Scientist: How does a small helical binder cover a surface where greasy side chains lie among lysines and arginines? The target is a DUF4468 domain-containing protein from Ignavibacteriota, and the site spans a helical stretch and neighbouring strands.

The target sequence is MNGNKPIRRFKAGAINASVFENITMIKGVETKMYNVVVSKTYKGDDGSWKSTNSFSVFYELPKVILVLQKAYEFVVTNSSVEKEGGVATAK

The starting binder is DEEDDDDVEAVLAAVIRAAGGDPRLTLALGLRRSERTVADIRRRIRRLSSGSAPSEVRRRNLQSFLDIMQKLQRIMRAALA

Co-folded model of the target and the binder:
């Protein structure tokens, strides 16, 4: 995992969708790229918090779908808003 | 305005309530919601012009979401079969 902090998290119980933003150069243009990571946090036997990417089908996948949908809506909305002046006018 | 996890929890509660607490129906409703998201992703991919750097990044991001959603759909369909 890279060391960036997420710019947004969406939670449904223990299920999280974290959105990360990175800047990269594509064809000489600074471009914002977004990555989404879905995880479940839980308390280990020693009381520490841990995370996993393993989910039960019937009880957890509906939550995964929901947080992913929210993350998608955020990314497409913020890509449009943040880039309207820069990206659309870049030619 | 701050993001609010309560919006996510409210939608989740509404889905579970519509399913009457039935795990299979909850999953089926989630699958149906995912179909709308997939359709929206595909439409946005079709709208992208070629030849600009932001379009390439946007296409890659959209394709990544599409791939993930379709994997989840396959799992959900198999579980409901």
């Amino acid at each position: 995992m890279n060391g960036n902090k997420p710019i947004r998290r969406f939670k449904a119980g223990a299920i999280n969708a974290s959105v990360f933003e990175n800047i990269t150069m594509i064809k000489g243009v600074e471009t914002k790229m977004y990555n989404v990571v879905v995880s479940k946090t839980y308390k280990g036997d020693d009381g520490s918090w841990k995370s996993t990417n393993s989910f039960s089908v019937f009880y957890e996948l509906p939550k995964v779908i929901l947080v992913l949908q929210k993350a998608y809506e955020f990314v497409v909305t913020n890509s449009s808003v943040e880039k309207e002046g820069g990206v659309a006018t870049a030619k | 305005d701050e993001e609010d996890d309560d919006d996510v929890e409210a939608v989740l509660a509404a889905v579970i309530r519509a399913a009457g607490g039935d795990p299979r129906l909850t999953l089926a409703l989630g699958l149906r919601r995912s179909e709308r998201t997939v359709a929206d992703i595909r439409r946005r991919i079709r709208r992208l012009s070629s030849g600009s750097a932001p379009s390439e990044v946007r296409r890659r991001n959209l394709q990544s979401f599409l791939d993930i959603m379709q994997k989840l759909q396959r799992i959900m369909r198999a579980a409901l079969a």

Colleague: It has to bury the nonpolar groups while leaving charged ones with partners or water. Every structure and outcome we discuss is computed, not measured.

Scientist: Each candidate edits the best design so far, initially the starting binder. Take Glu3 to Asn, where the glutamate rests against target Arg8. Does predicted affinity go up or down?

Colleague: Neither, it seems, so the edit is left behind. Asn3 has no steady contact, and binder Glu56 loses its salt bridge to target Lys27. Both contacts look dispensable.

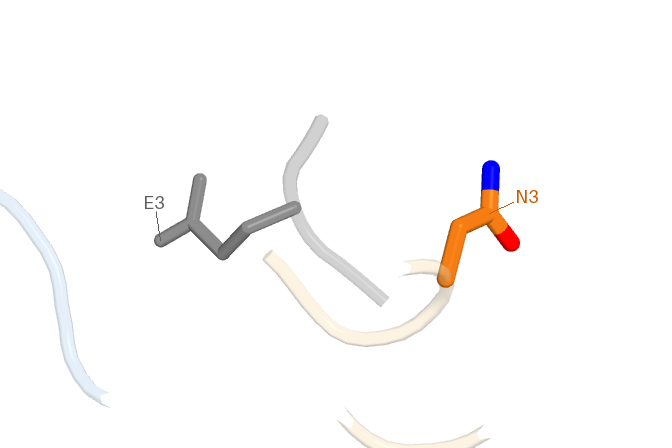
Glu3 to Asn, with the old binder laid onto the new pose, has the old side chain in gray and the new in orange; target residues, blue in close-ups, are too distant to draw here. Dashes in these pictures mark polar contacts in a single prediction; the text follows the consensus of the predictions, so the two can differ.

Scientist: Arg44 hydrogen-bonds to target Tyr72 and lies against Val76, while binder Leu62 only grazes both. Do Arg44 to Tyr and Leu62 to Lys enhance predicted binding?

Colleague: No, they reduce it greatly, and no reliable pose emerges. Tyrosine may lack arginine's flexible reach, but the added lysine could also be responsible.

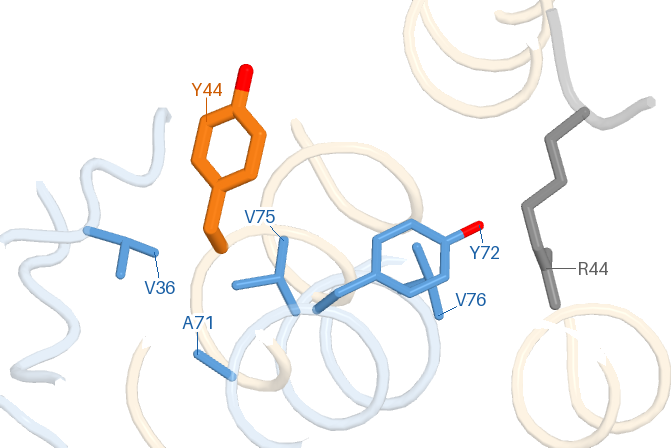
Arg44 to Tyr, laid onto the earlier pose, is shown with target Tyr72, Val75 and Val76.

Scientist: Consider Val8 to Glu, Glu9 to Ser, Phe65 to Tyr and Leu72 to Phe. On the target, Val8 touches Ala12 and Lys70, and Glu9 touches Ala12 and hydrogen-bonds to Gly13's backbone. Phe65 nestles among target Val36, Ala71, Tyr72 and Val75; Leu72 meets Val64 and Ile65. Which design ranks higher?

Colleague: The starting binder, by a wide predicted margin. The candidate cannot be placed confidently. Burying a charge or hydroxyl can be costly, as can crowding, but these edits can't be separated.

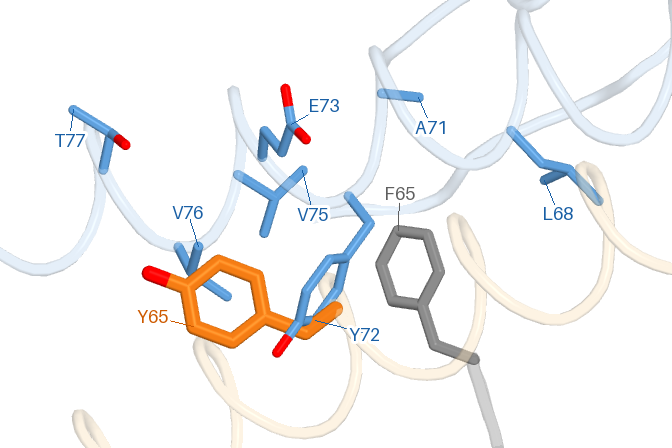
Phe65 to Tyr, laid onto the earlier pose, appears with target Ala71, Tyr72 and Val75.

Scientist: What about Gly30 to Ala with Arg33 to Glu? The glycine hardly reaches target Ile65, and the arginine hydrogen-bonds to target Gln69. Up or down?

Colleague: Predicted affinity stays level, so neither is kept. Ala30 meets target Pro62, while Glu33 only brushes Gln69 and binder Thr37 loses its hydrogen bond there. Those bonds may be worth little, or the added packing may offset them.

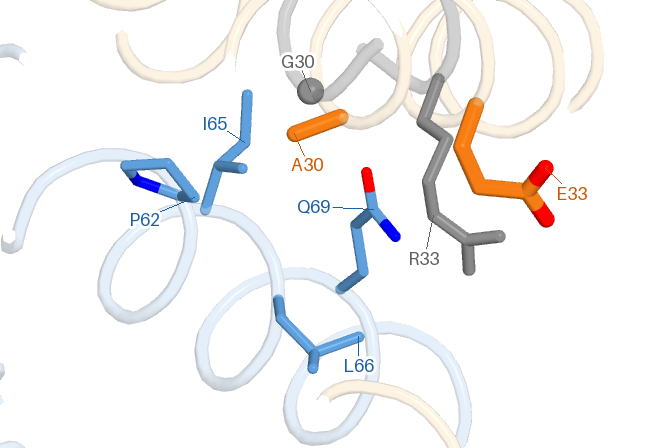
Arg33 to Glu and Gly30 to Ala are drawn with target Pro62, Ile65 and Gln69.

Scientist: Leu27 sits against target Val57, Phe58 and Pro62, and Ile75 against target Leu61. Is Leu27 to Tyr with Ile75 to Val expected to help?

Colleague: No, predicted binding falls sharply, with no dependable pose. Tyrosine might overfill its space, or valine might leave a gap.

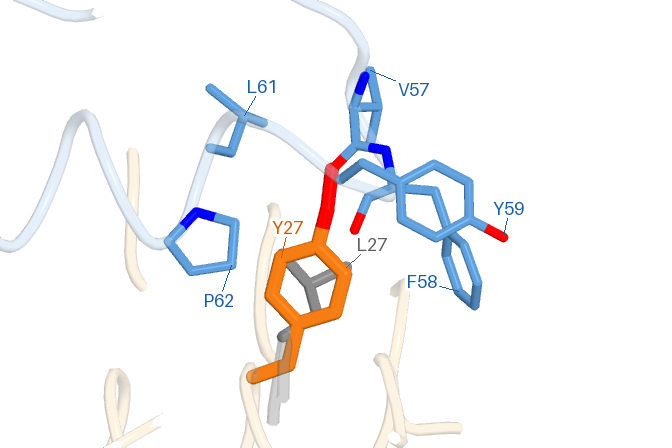
Leu27 to Tyr is shown with target Val57, Phe58 and Pro62.

Scientist: Rank Arg44 to Ala alone against the best design so far. Again, the arginine engages target Tyr72 and Val76.

Colleague: The existing design is predicted to bind far more strongly, and the candidate has no convincing pose. This isolates Arg44. Its long chain and hydrogen-bonding tip probably secure this end of the interface, and a methyl group replaces neither.

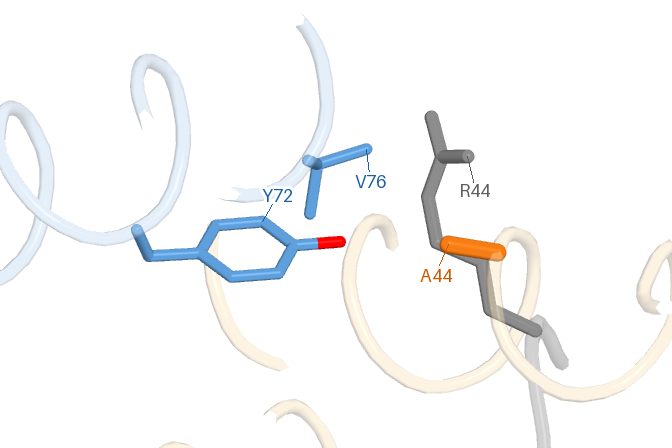
Arg44 to Ala appears beside target Tyr72 and Val76.

Scientist: Now Leu27 to Asn, Arg44 to Lys, Phe65 to Arg and Met69 to Arg. Leu27 covers the target's Phe58 patch, Arg44 and Phe65 flank its Tyr72, and Met69 touches its Ile65 and Leu68. Which way does the prediction move?

Colleague: Steeply down, without a trustworthy pose. Polar and charged groups probably shed water at too high a cost on these greasy surfaces. We can't tell whether lysine alone could replace Arg44.

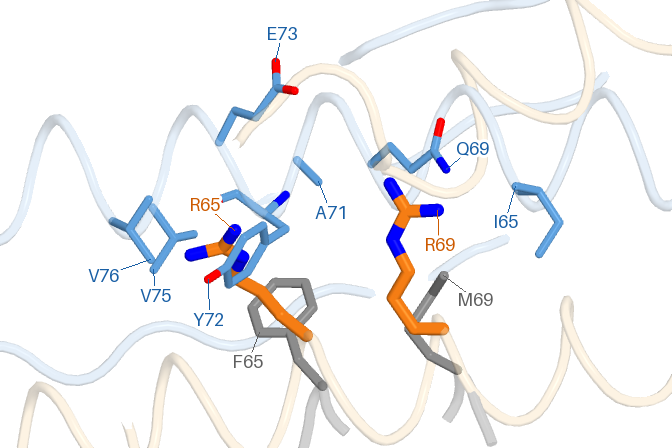
Phe65 to Arg and Met69 to Arg, laid onto the earlier pose, are drawn with target Ile65, Tyr72 and Val75.

Scientist: Do Arg24 to His, Met69 to Gln, Leu72 to Ile and Ala79 to Ser strengthen modelled binding? Arg24 and Ala79 touch target Phe58. Met69 and Leu72 share target Ile65, also reaching Leu68 and Val64 respectively.

Colleague: No, it is essentially unaltered, and the starting binder stays. His24 and Ser79 still meet Phe58, Ile72 lies against target Leu61 and Ile65, and Gln69 makes only glancing contact. These positions seem to have some latitude.

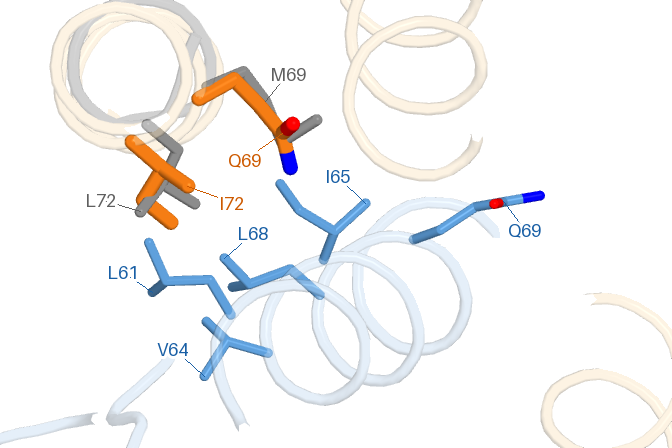
Leu72 to Ile and Met69 to Gln are shown with target Leu61, Ile65 and Leu68.

Scientist: Ile41 leans on target Tyr72, and Arg58 skims target Ser79. How does Ile41 to Trp with Arg58 to Trp compare?

Colleague: The starting binder is predicted to be stronger, and the candidate's placement is uncertain. Either bulky ring might obstruct the fit.

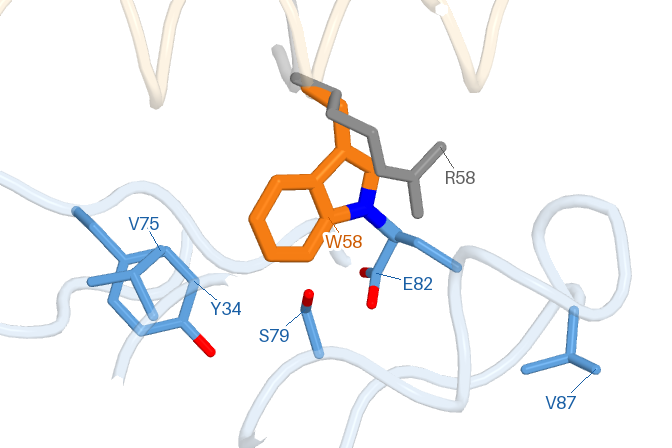
Arg58 to Trp appears with target Tyr34, Val75 and Ser79.

Scientist: Asn61 makes only faint contact with target Met33 and Tyr34. Does Asn61 to Thr push predicted affinity up or down?

Colleague: Up, making this the best design so far. Thr61 merely grazes target Tyr34 and Val75, so the contacts don't explain the gain. A smaller, less polar side chain may suit that environment.

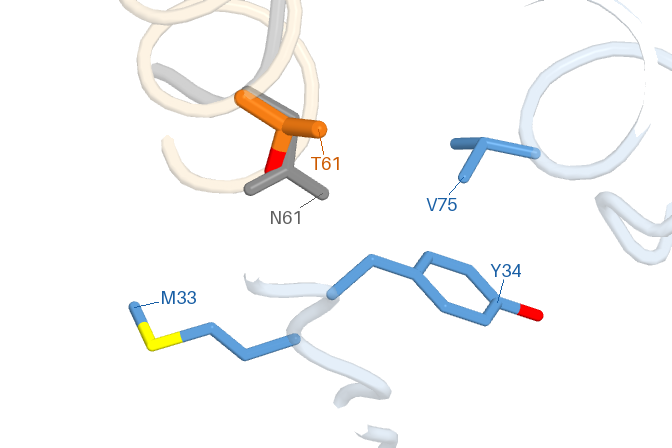
Asn61 to Thr is drawn with target Met33, Tyr34 and Val75.

Scientist: With Thr61 carried forward, do Asp5 to Glu and Met76 to Gln improve the prediction? Asp5 touches target Lys11 and hydrogen-bonds to its backbone; Met76 rests on target Ile65.

Colleague: No, they weaken it. Glu5 touches target Arg9 and Lys11 but loses that hydrogen bond, and the neighbouring acidic residues change partners. Gln76 puts an amide against target Leu61 and Ile65. Either the rearrangement or the polarity could be costly.

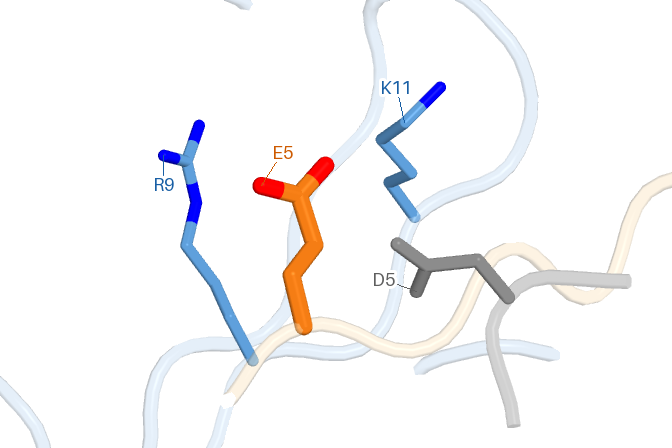
Asp5 to Glu, with the old binder laid onto the new pose, is shown with target Arg9 and Lys11.

Scientist: Rank Asp4 to Asn with Met76 to Arg. Here Asp4 forms a salt bridge with target Arg8 and touches Phe10, while Met76 covers target Ile65.

Colleague: The best design so far keeps its predicted lead. Neither new residue holds a steady contact. Both weaker candidates put something polar at binder position 76, suggesting a nonpolar preference, though neither isolates it.

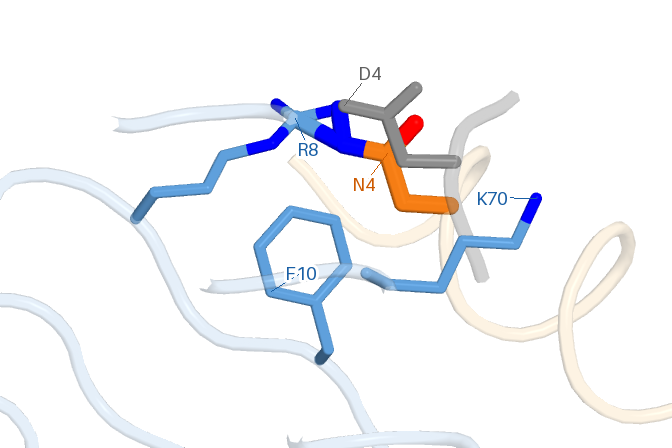
Asp4 to Asn appears with target Arg8, Phe10 and Lys70.

Scientist: Next are Phe65 to Leu and Ala79 to Met. The ring contacts target Val36, Ala71, Tyr72 and Val75, and the alanine meets target Phe58. Up or down?

Colleague: Far down, in the prediction. Leu65 keeps Val36 and Tyr72 but loses Ala71 and Val75. Met79 adds target Val57, which binder Leu27 loses. An underfilled pocket is plausible, but so is interference from methionine.

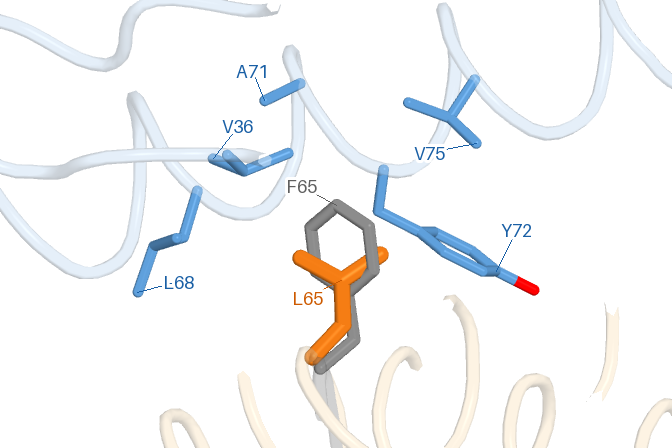
Phe65 to Leu is drawn with target Val36, Ala71, Tyr72 and Val75.

Scientist: Do Glu9 to Asp, Asp40 to Ile, Arg44 to Val and Leu72 to Tyr enhance predicted binding? Glu9 hydrogen-bonds to the target's Gly13 backbone, Asp40 and Arg44 to its Tyr72, and Leu72 touches its Val64 and Ile65.

Colleague: No, they reduce it severely, leaving no credible pose. Losing Arg44 might suffice, given the alanine result, so we learn little about the others.

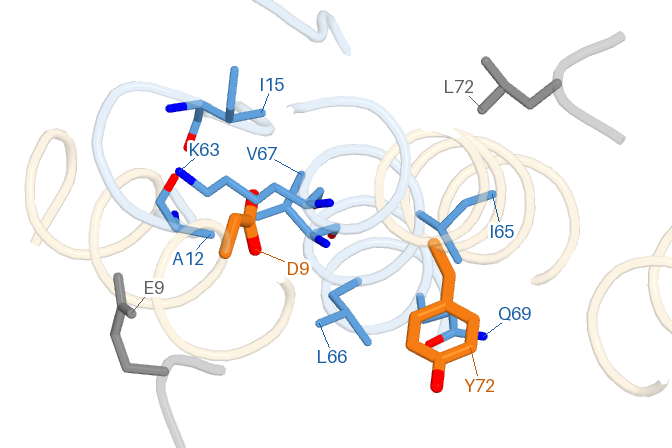
Leu72 to Tyr and Glu9 to Asp, laid onto the earlier pose, are shown with target Ala12, Ile65 and Leu66.

Scientist: Ala53 touches target Ile26, and Arg58 now hydrogen-bonds to target Ser79. Where does Ala53 to Val with Arg58 to Val rank?

Colleague: Level with the best design so far in predicted binding, so it isn't adopted. Val53 reaches target Ile26, Lys27 and Thr31, and Val58 meets target Val81. Extra contact at the rim evidently needn't bring a net gain.

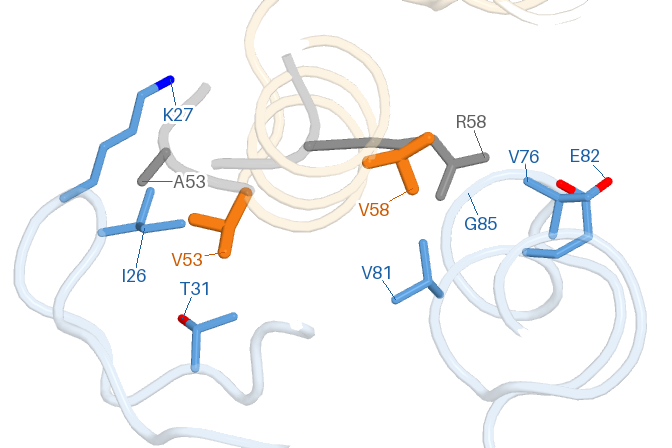
Ala53 to Val and Arg58 to Val appear with target Ile26, Lys27, Thr31 and Val81.

Scientist: And Asp4 to Ser alone, where the aspartate pairs with target Arg8 and touches Phe10? Which direction?

Colleague: Neither, by the prediction, so Asp4 stays. Ser4 keeps Phe10 but loses the salt bridge, which therefore seems dispensable. That shifts suspicion toward Met76 to Arg in the earlier pair.

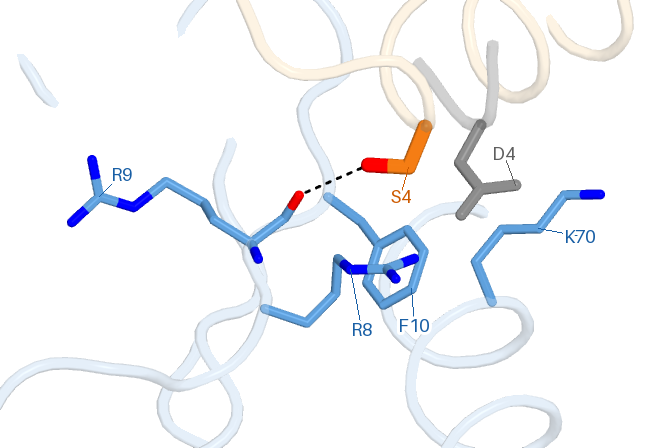
Asp4 to Ser is drawn with target Arg8 and Phe10.

Scientist: Val8 contacts target Ala12 and Lys70, and Met69 contacts target Ile65 and Leu68. Are Val8 to Ile and Met69 to Phe predicted to enhance binding?

Colleague: Yes, and both enter the best design so far. Ile8 reaches target Phe10, Leu66, Val67 and Lys70, while Phe69 keeps methionine's partners and adds target Gln69. Fuller nonpolar packing probably helps, though the credit can't be divided.

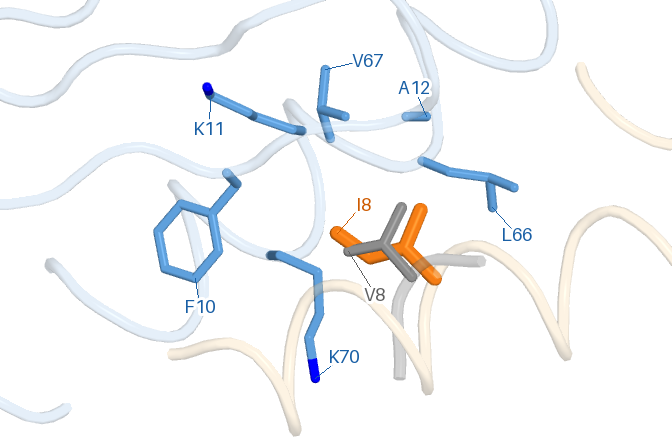
Val8 to Ile is shown with target Phe10, Leu66, Val67 and Lys70.

Scientist: Rank Asp7 to Glu, Gly30 to Thr, Pro54 to Ser and Glu56 to Ile against that design. Asp7 forms a salt bridge with target Lys70. Gly30 and Pro54 scarcely reach target Ile65 and Thr31 respectively, and Glu56 has no steady partner.

Colleague: The candidate is predicted to be stronger, and its edits are kept. Glu7 retains the bridge, and Ser54 still only brushes Thr31. Thr30 settles against target Pro62 and Ile65, and Ile56 against target Ile26. That added burial may explain the gain, but no edit is isolated.

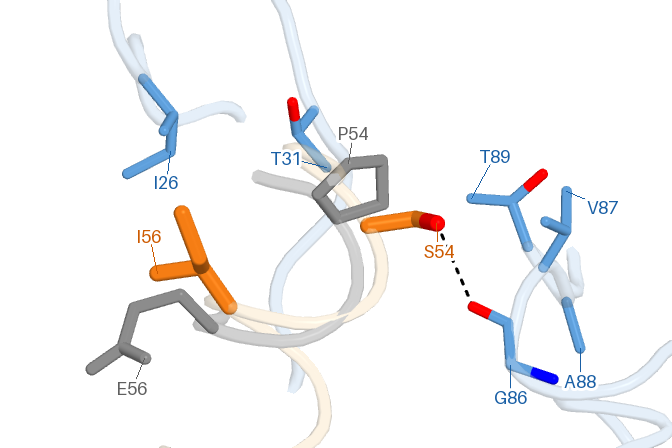
Pro54 to Ser and Glu56 to Ile appear with target Ile26 and Thr31.

Scientist: Which design is best overall?

Colleague: That last one, combining Glu7, Ile8, Thr30, Ser54, Ile56, Thr61 and Phe69. It is predicted to bind far better than the start, with a confidently modelled interface.

Its sequence is DEEDDDEIEAVLAAVIRAAGGDPRLTLALTLRRSERTVADIRRRIRRLSSGSASSIVRRRTLQSFLDIFQKLQRIMRAALA

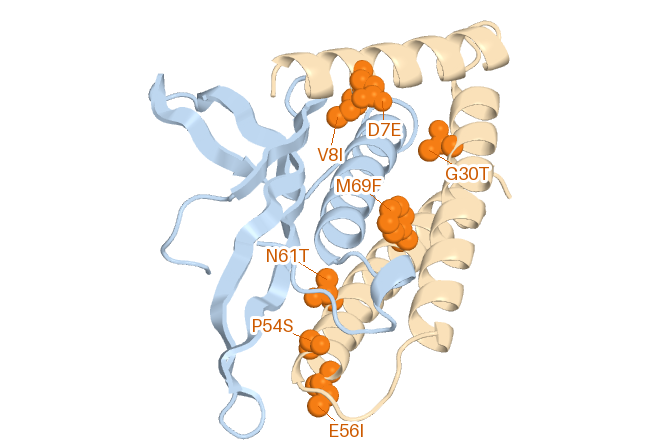
The whole final complex shows the target in pale blue and the binder in pale orange, with side chains that differ from the start as orange spheres.

Scientist: So what does this target want from a binder?

Colleague: The predictions favor close nonpolar coverage of its helical stretch, with hydrogen bonds to its Tyr72. Binder Arg44 has the clearest support, and Thr61 is the only individually established predicted gain. Grouped edits suggest keeping the Phe65 ring in the pocket beside target Val36 and Val75, Leu27 by target Phe58, and aliphatic side chains at binder positions 72 and 76. They also favor Ile8, Thr30, Ile56 and Phe69 for added packing.

The predictions caution against removing Arg44 and, less certainly, against burying charges, shrinking Phe65, or putting aromatic rings at binder positions 27, 41 and 72. Peripheral charge pairs, such as binder Asp4 with target Arg8, appear to matter less than a well-fitted core.